The binder covers a largely hydrophobic surface on Tim9, a subunit of the mitochondrial import inner membrane translocase of Neurospora crassa. This surface runs along the target's helices, where phenylalanine, valine and methionine side chains are exposed, and ends at a loop bearing charged residues and accessible backbone groups. All structures and changes in binding described here are computed for each variant, not measured.

The target sequence is: MDGLTAAESRELDQRLQKRQVKEFMSVFGNLVDNCFTACVDDFTSKALSGRESGCISRCVLKSMSTQTRLGERFGELNAAMTAEMQRR

The starting design, an 87-residue minibinder, is: SDNEEKEKGGMPFTLKFLIALAFAVIEIKKINRKEKLSEKEAEELLLKALEKIRKAGGLNDADKEIISILSNDKEALKTFVRKFILQ

In silico complex, binder last:
Amino acid sequence: MDGLTAAESRELDQRLQKRQVKEFMSVFGNLVDNCFTACVDDFTSKALSGRESGCISRCVLKSMSTQTRLGERFGELNAAMTAEMQRR
Amino acid sequence: SDNEEKEKGGMPFTLKFLIALAFAVIEIKKINRKEKLSEKEAEELLLKALEKIRKAGGLNDADKEIISILSNDKEALKTFVRKFILQ
Repeated sequence: MDGLTAAESRELDQRLQKRQVKEFMSVFGNLVDNCFTACVDDFTSKALSGRESGCISRCVLKSMSTQTRLGERFGELNAAMTAEMQRR
Repeated sequence: SDNEEKEKGGMPFTLKFLIALAFAVIEIKKINRKEKLSEKEAEELLLKALEKIRKAGGLNDADKEIISILSNDKEALKTFVRKFILQ
């Protein structure tokens, strides 16, 4: 990795940014889709009811708890932890 | 280096940001189910929600980057709206 020109560095930053946006949209989309389906069931009103809002909050918190534990399952941190995983 | 704990893994976004954005998107999605929103209307509603979230503060750099991208990249905004709101 000898050092990037300014143009090469800028292009690499763009690629990382695009990947981050795609990951966000995928994870966030699952969150929205799951919690909308689970919690929004009254289409006589445009506004979220208190019950729907509470349901969504719990749903989002549960999803985030799961995401935190699985956020690195096959990513960079998981790769670092596979050094200890080995073929025991 | 050795400042604060930040090795949690998982997504780099704050819970505050994700909850606030999820509420906003789900509200707009509910509106769209009841009334058919145009793409422009949904984009405008989302942009207003993003500005409120930004003004509320408490966001880290990753949160702000997402808001910046959606606010300044028309293709990203359209894709987001089409995929998560108008579906």

Binder helix 2 makes most of the contacts, reaching from target Phe24 and Met64 to the loop around target Lys46, while helices 4 and 5 cover the target between Gln17 and Gly29. Every replacement is in the binder, and each mutant is compared with the parent sequence, meaning the best design up to that point.

The pair p.Lys29Met/p.Ile66Val leaves the binder's predicted hold on the target as it was. In helix 2, Met29 lies against target Phe36 as the lysine did, so the charge seems dispensable. In helix 4, the shorter Val66 keeps target Val21 but no longer reaches Phe24. The parent sequence is retained.

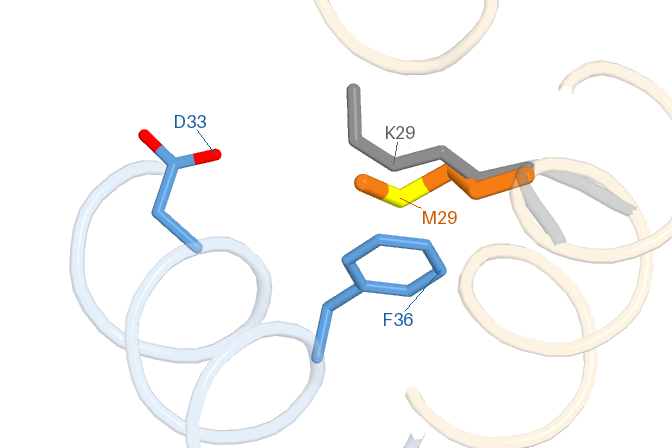
The p.Lys29Met site beside target Asp33 and Phe36, with the old binder overlaid on the new pose, the old side chain gray, the new one orange and target residues blue. In every panel, a dashed line is a polar contact in that particular model; the text follows the consensus of the predictions, so the two can differ.

If the binder undergoes p.Met11Gly/p.Lys34Ile/p.Glu35Ser, its complex is predicted to form more readily. Gly11, in a loop, gives up target Val27 and Met64, and Ser35 loses the salt bridge to target Lys46. At the end of helix 2, Ile34 stays against target Lys46 and exchanges Ser45 for Phe43. This hydrophobic pairing may outweigh the losses, although no replacement is tested alone. All three enter the parent sequence.

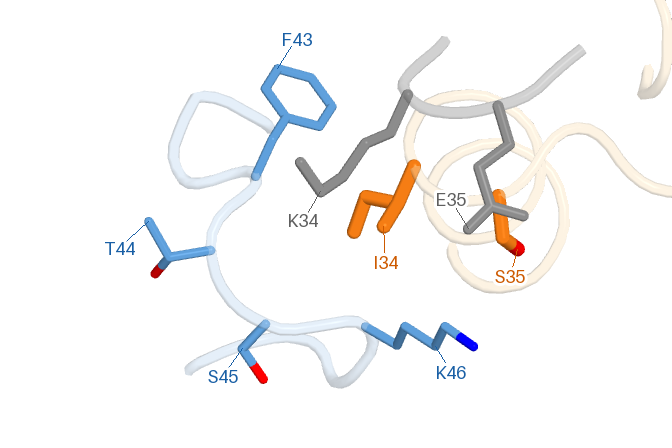
The p.Lys34Ile/p.Glu35Ser sites beside target Phe43, Thr44, Ser45 and Lys46.

When p.Ile19Trp/p.Ile26Trp/p.Arg33Tyr is applied, modelled binding weakens greatly. Trp19 leaves target Val60 and Leu61 for Phe74, Leu77, Asn78 and Met81. Trp26 occupies the isoleucine's site among target Val32, Cys35, Phe36 and Ile56 and extends to Val60, while Tyr33 keeps the arginine's partners. The binder shifts, and its Ala22 loses target Phe28. The bulky rings may keep helix 2 from seating, but their separate effects are unknown. The mutant is discarded.

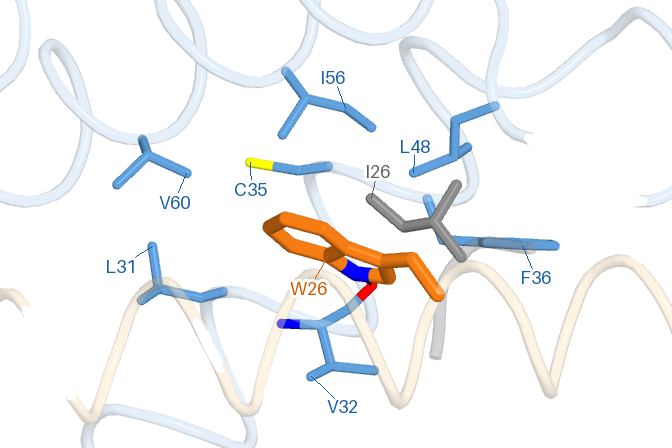
The p.Ile26Trp site among target Val32, Cys35, Phe36, Ile56 and Val60.

For the p.Phe23Ile mutant, we would expect stronger binding than for the parent sequence. The phenylalanine in helix 2 spans target Leu48, Ser53, Ile56 and Ser57, whereas isoleucine keeps only Ile56. A compact side chain may sit more easily on this partly polar patch, though the contacts alone do not explain the gain. Ile23 is carried forward.

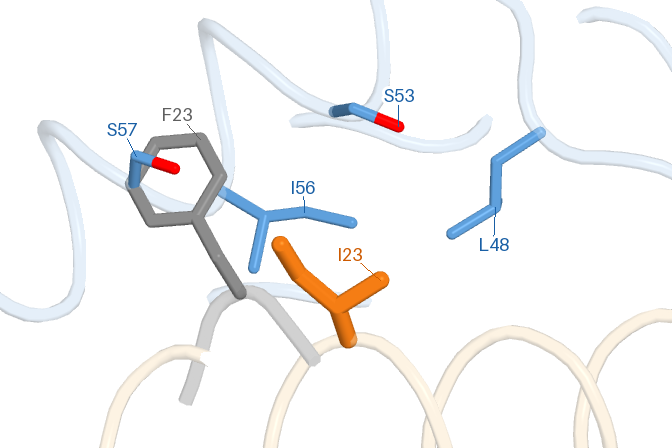
The p.Phe23Ile site facing target Leu48, Ser53, Ile56 and Ser57.

The replacement p.Leu15Phe is expected to leave binding as it is. Early in helix 2, the ring meets target Leu61 and Met64 just as leucine does, suggesting that either hydrophobic shape serves. Leu15 stays.

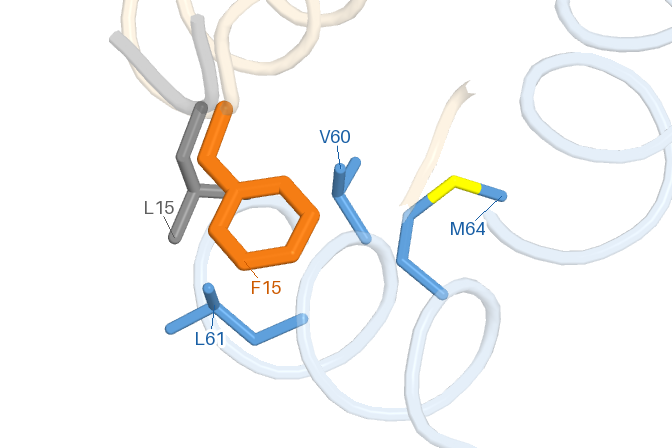
The p.Leu15Phe site near target Val60, Leu61 and Met64.

By computed estimate, p.Ile26Leu does not change binding. Leucine has the same volume as isoleucine and touches the same target residues, Val32, Cys35, Phe36 and Ile56, so this site appears to tolerate different branching. The parent sequence keeps Ile26.

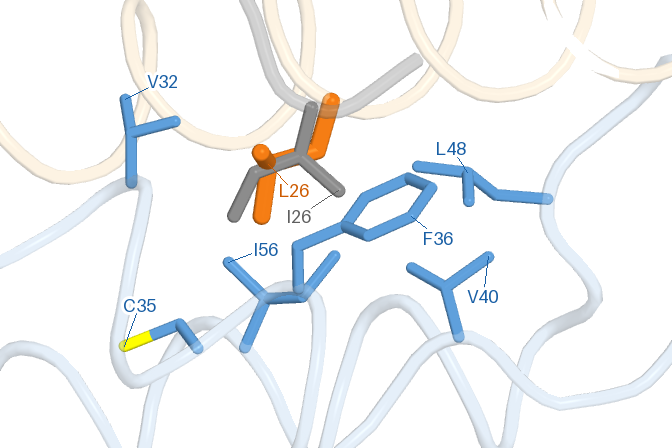
The p.Ile26Leu site among target Val32, Cys35, Phe36 and Ile56.

The combination p.Val25Thr/p.Ile66Met/p.Lys83Glu leaves the predicted hold about the same. In helix 2, Thr25 resembles valine in shape and preserves contact with target Phe28 and Val32 despite its hydroxyl group. Met66 still covers target Val21 and Phe24, and position 83 in helix 5 has no stable partner with either charge. None is adopted.

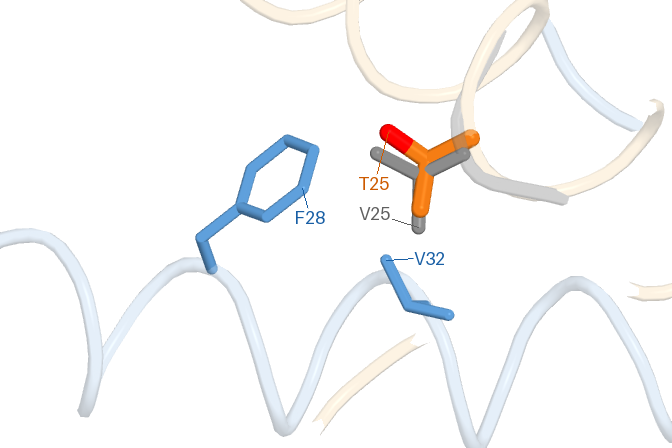
The p.Val25Thr site against target Phe28 and Val32.

If the binder receives p.Lys6His/p.Lys29Leu, the complex is expected to form as readily as before. Position 6 in helix 1 makes no lasting contact in either form. Leu29 takes over the lysine's contact with target Phe36, apparently without benefit from the added hydrophobicity. The parent sequence stands.

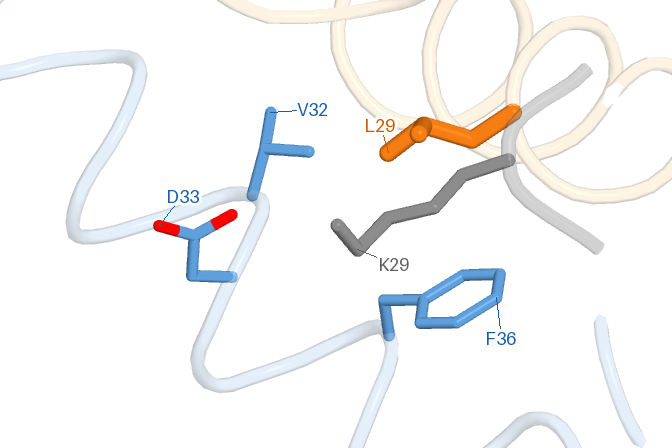
The p.Lys29Leu site beside target Val32, Asp33 and Phe36.

When p.Lys6Ser/p.Lys30His/p.Ser35Asp is applied, contact with the target is predicted to weaken. Lys30 in helix 2 forms hydrogen bonds to the backbone of target Asp42, Ser45 and Ala47, and a salt bridge with Glu52. The shorter, mostly neutral His30 loses that bridge, the Ala47 bond and contact with target Phe43. Asp35 restores a salt bridge to target Lys46, and Ser6 only grazes target Leu77. Loss of the lysine's network is the likeliest cause, although it is not isolated. The mutant is set aside.

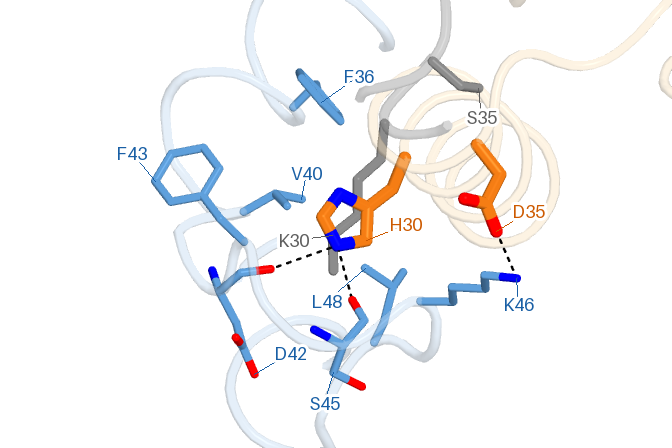
The p.Lys30His/p.Ser35Asp sites by target Val40, Asp42, Phe43, Ser45 and Lys46.

For p.Leu15Trp, we would expect binding on par with the parent sequence. Even tryptophan keeps the leucine's partners, target Leu61 and Met64, which suggests room for bulk here but little reward for it. Leucine is retained.

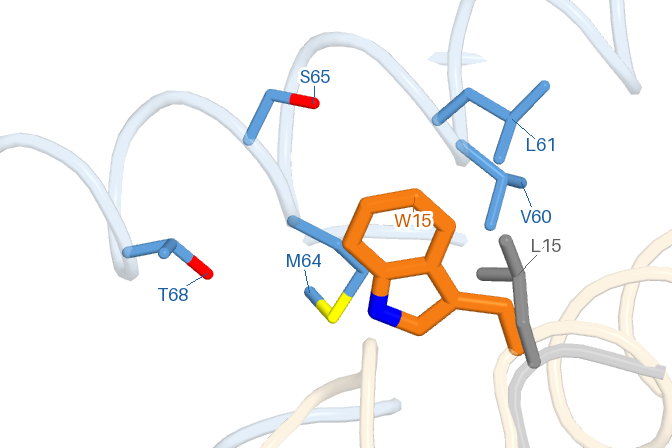
The p.Leu15Trp site near target Val60, Leu61, Met64 and Thr68.

The pair p.Lys6Gln/p.Ile66Phe is expected to leave binding much as it is. The binder shifts and Gln6 reaches target Thr82, while Phe66 only brushes target Val21 and Phe24, against which the isoleucine rests. A larger side chain thus need not pack more closely. Neither replacement is kept.

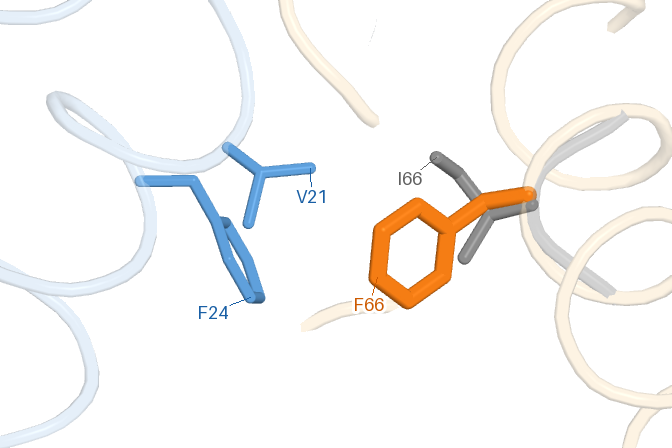
The p.Ile66Phe site by target Val21 and Phe24, with the old binder overlaid on the new pose.

The calculations indicate that p.Ile19Asn/p.Ala22Val/p.Lys29Ser, all in helix 2, does not alter predicted binding. Asn19 loses target Val60 but forms a hydrogen bond to Ser57. Val22 adds target Leu31 and Val60 to the alanine's contact with Phe28, perhaps compensating, and even the small Ser29 still touches target Phe36. The parent sequence is unchanged.

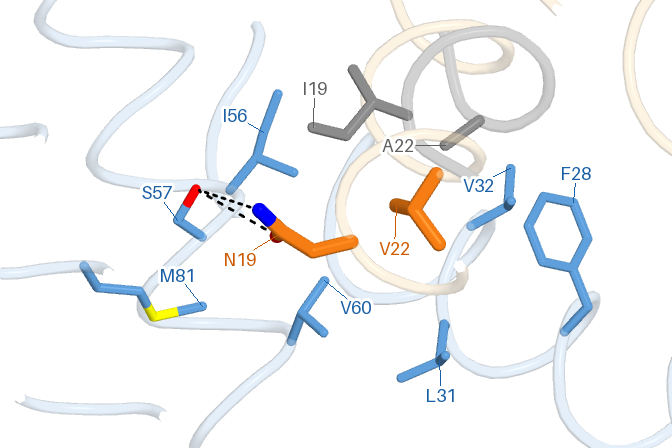
The p.Ile19Asn/p.Ala22Val sites among target Phe28, Leu31, Ser57 and Val60.

The set p.Lys6Val/p.Phe13Tyr/p.Val25Thr leaves the modelled grip on the target as it was. Val6 finds no steady partner, and Tyr13, in the loop before helix 2, keeps target Phe24 while losing Gln20. Thr25 again stands in for valine against target Phe28 and Val32. These replacements are not carried forward.

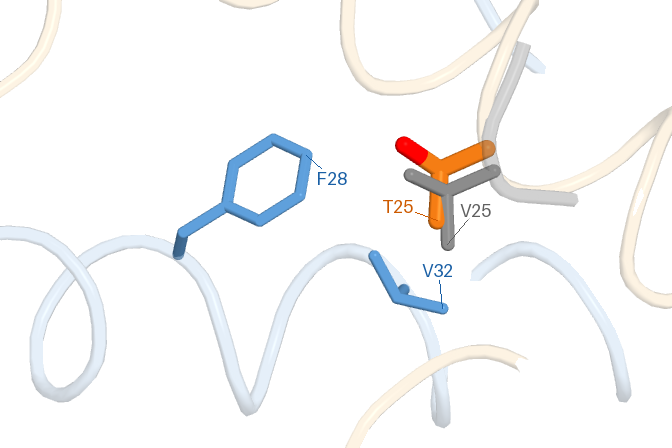
The p.Val25Thr site facing target Phe28 and Val32.

If the binder undergoes p.Ile31Lys/p.Phe84Ile, its complex is predicted to form slightly more readily. Lys31 in helix 2 lies against target Lys46, as the isoleucine did. In helix 5, Ile84 keeps target Met25 and Gly29 and adds Val32, while elsewhere binder Phe13 gains target Phe74 and Leu77. Better hydrophobic fit may account for the small gain, but neither replacement can be credited alone. Both join the parent sequence.

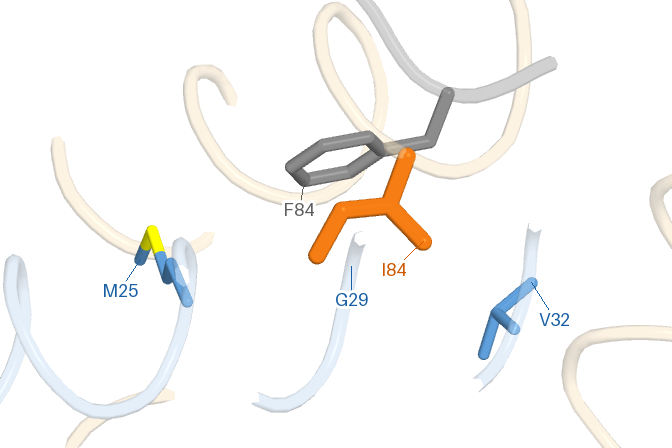
The p.Phe84Ile site against target Met25, Gly29 and Val32.

When p.Lys8Ile/p.Glu65Lys is applied, predicted binding persists unchanged. Ile8 in helix 1 reaches target Val27 and Met64, where the lysine had no stable contact. Lys65 in helix 4 touches target Gln17 without the glutamate's hydrogen bond, and binder Phe13 loses target Phe74 and Leu77. Gains and losses may cancel, and the pair is not adopted.

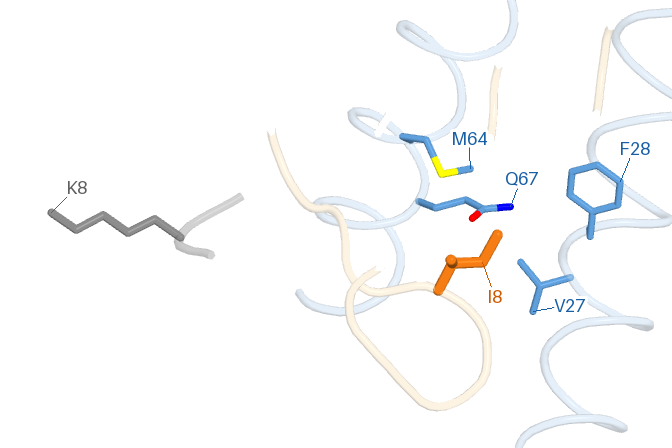
The p.Lys8Ile site near target Val27, Phe28, Met64 and Gln67, with the old binder overlaid on the new pose.

For p.Ile19Thr/p.Ile23Phe, we would expect binding comparable to that of the parent sequence. The smaller Thr19 scarcely reaches target Ser57 and Val60, and Phe23 touches target Ser53 as well as Ile56. Since phenylalanine returns without evident cost, the earlier advantage of Ile23 may depend on its neighbours. Both isoleucines stay.

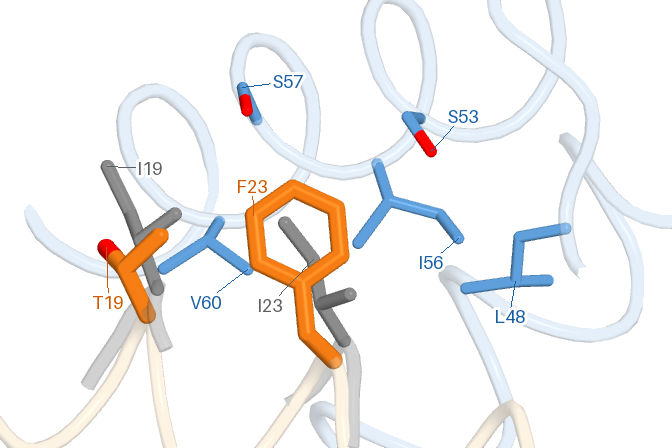
The p.Ile19Thr/p.Ile23Phe sites facing target Ser53, Ile56, Ser57 and Val60.

On its own, p.Lys6Val is expected to make no difference to binding. Neither side chain settles against the target, consistent with a position outside the main interface, and the lysine is kept.

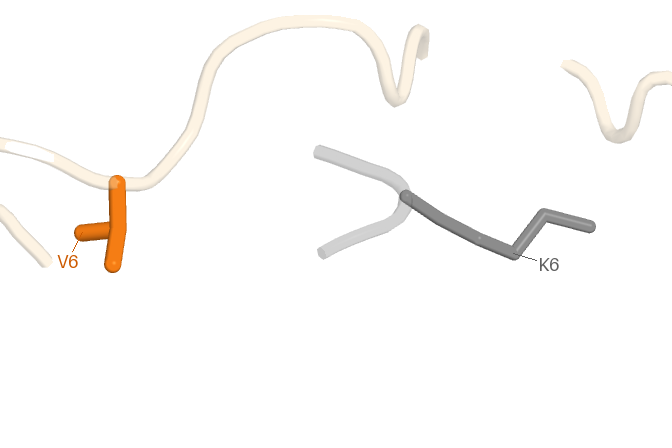
The p.Lys6Val site, with the old binder overlaid on the new pose and no target residue near enough to draw.

The best design overall carries p.Met11Gly/p.Phe23Ile/p.Ile31Lys/p.Lys34Ile/p.Glu35Ser/p.Phe84Ile and is predicted, with a confidently modelled interface, to bind far better than the starting design.

Its sequence is: SDNEEKEKGGGPFTLKFLIALAIAVIEIKKKNRISKLSEKEAEELLLKALEKIRKAGGLNDADKEIISILSNDKEALKTFVRKIILQ

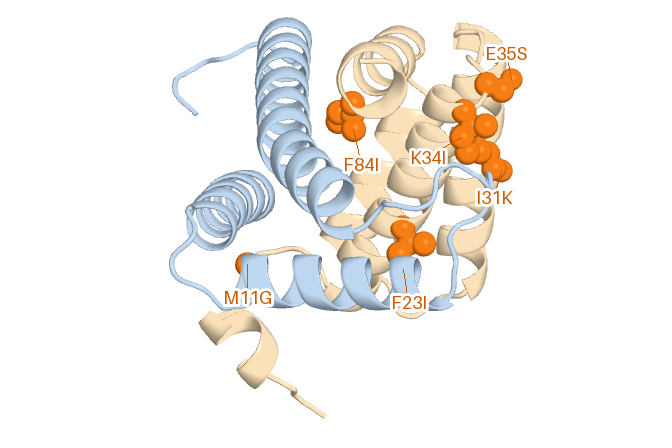
The whole final complex, with the target pale blue, the binder pale orange and side chains that differ from the start as orange spheres.

The predictions favor a binder that lays a helix of compact hydrophobic side chains along Tim9. Binder Leu18, Leu21, Ala22 and Val25 surround target Phe28, binder Ile23 meets target Ile56, and an isoleucine or leucine at position 26 sits among target Val32, Cys35, Phe36 and Ile56. At the target's loop, they favor lysine at binder position 30, long enough to reach both the backbone and target Glu52. Binder Ile34 against target Phe43 and binder Ile84 against target Met25 and Val32 also belong to favored combinations.

Binder positions 15, 29 and 66 accept varied side chains without predicted gain, position 6 appears to matter little, and a salt bridge to target Lys46 seems unnecessary. The changes to avoid, each seen only alongside other replacements, are paired tryptophans at binder positions 19 and 26 and a shorter, mostly uncharged residue in place of binder Lys30.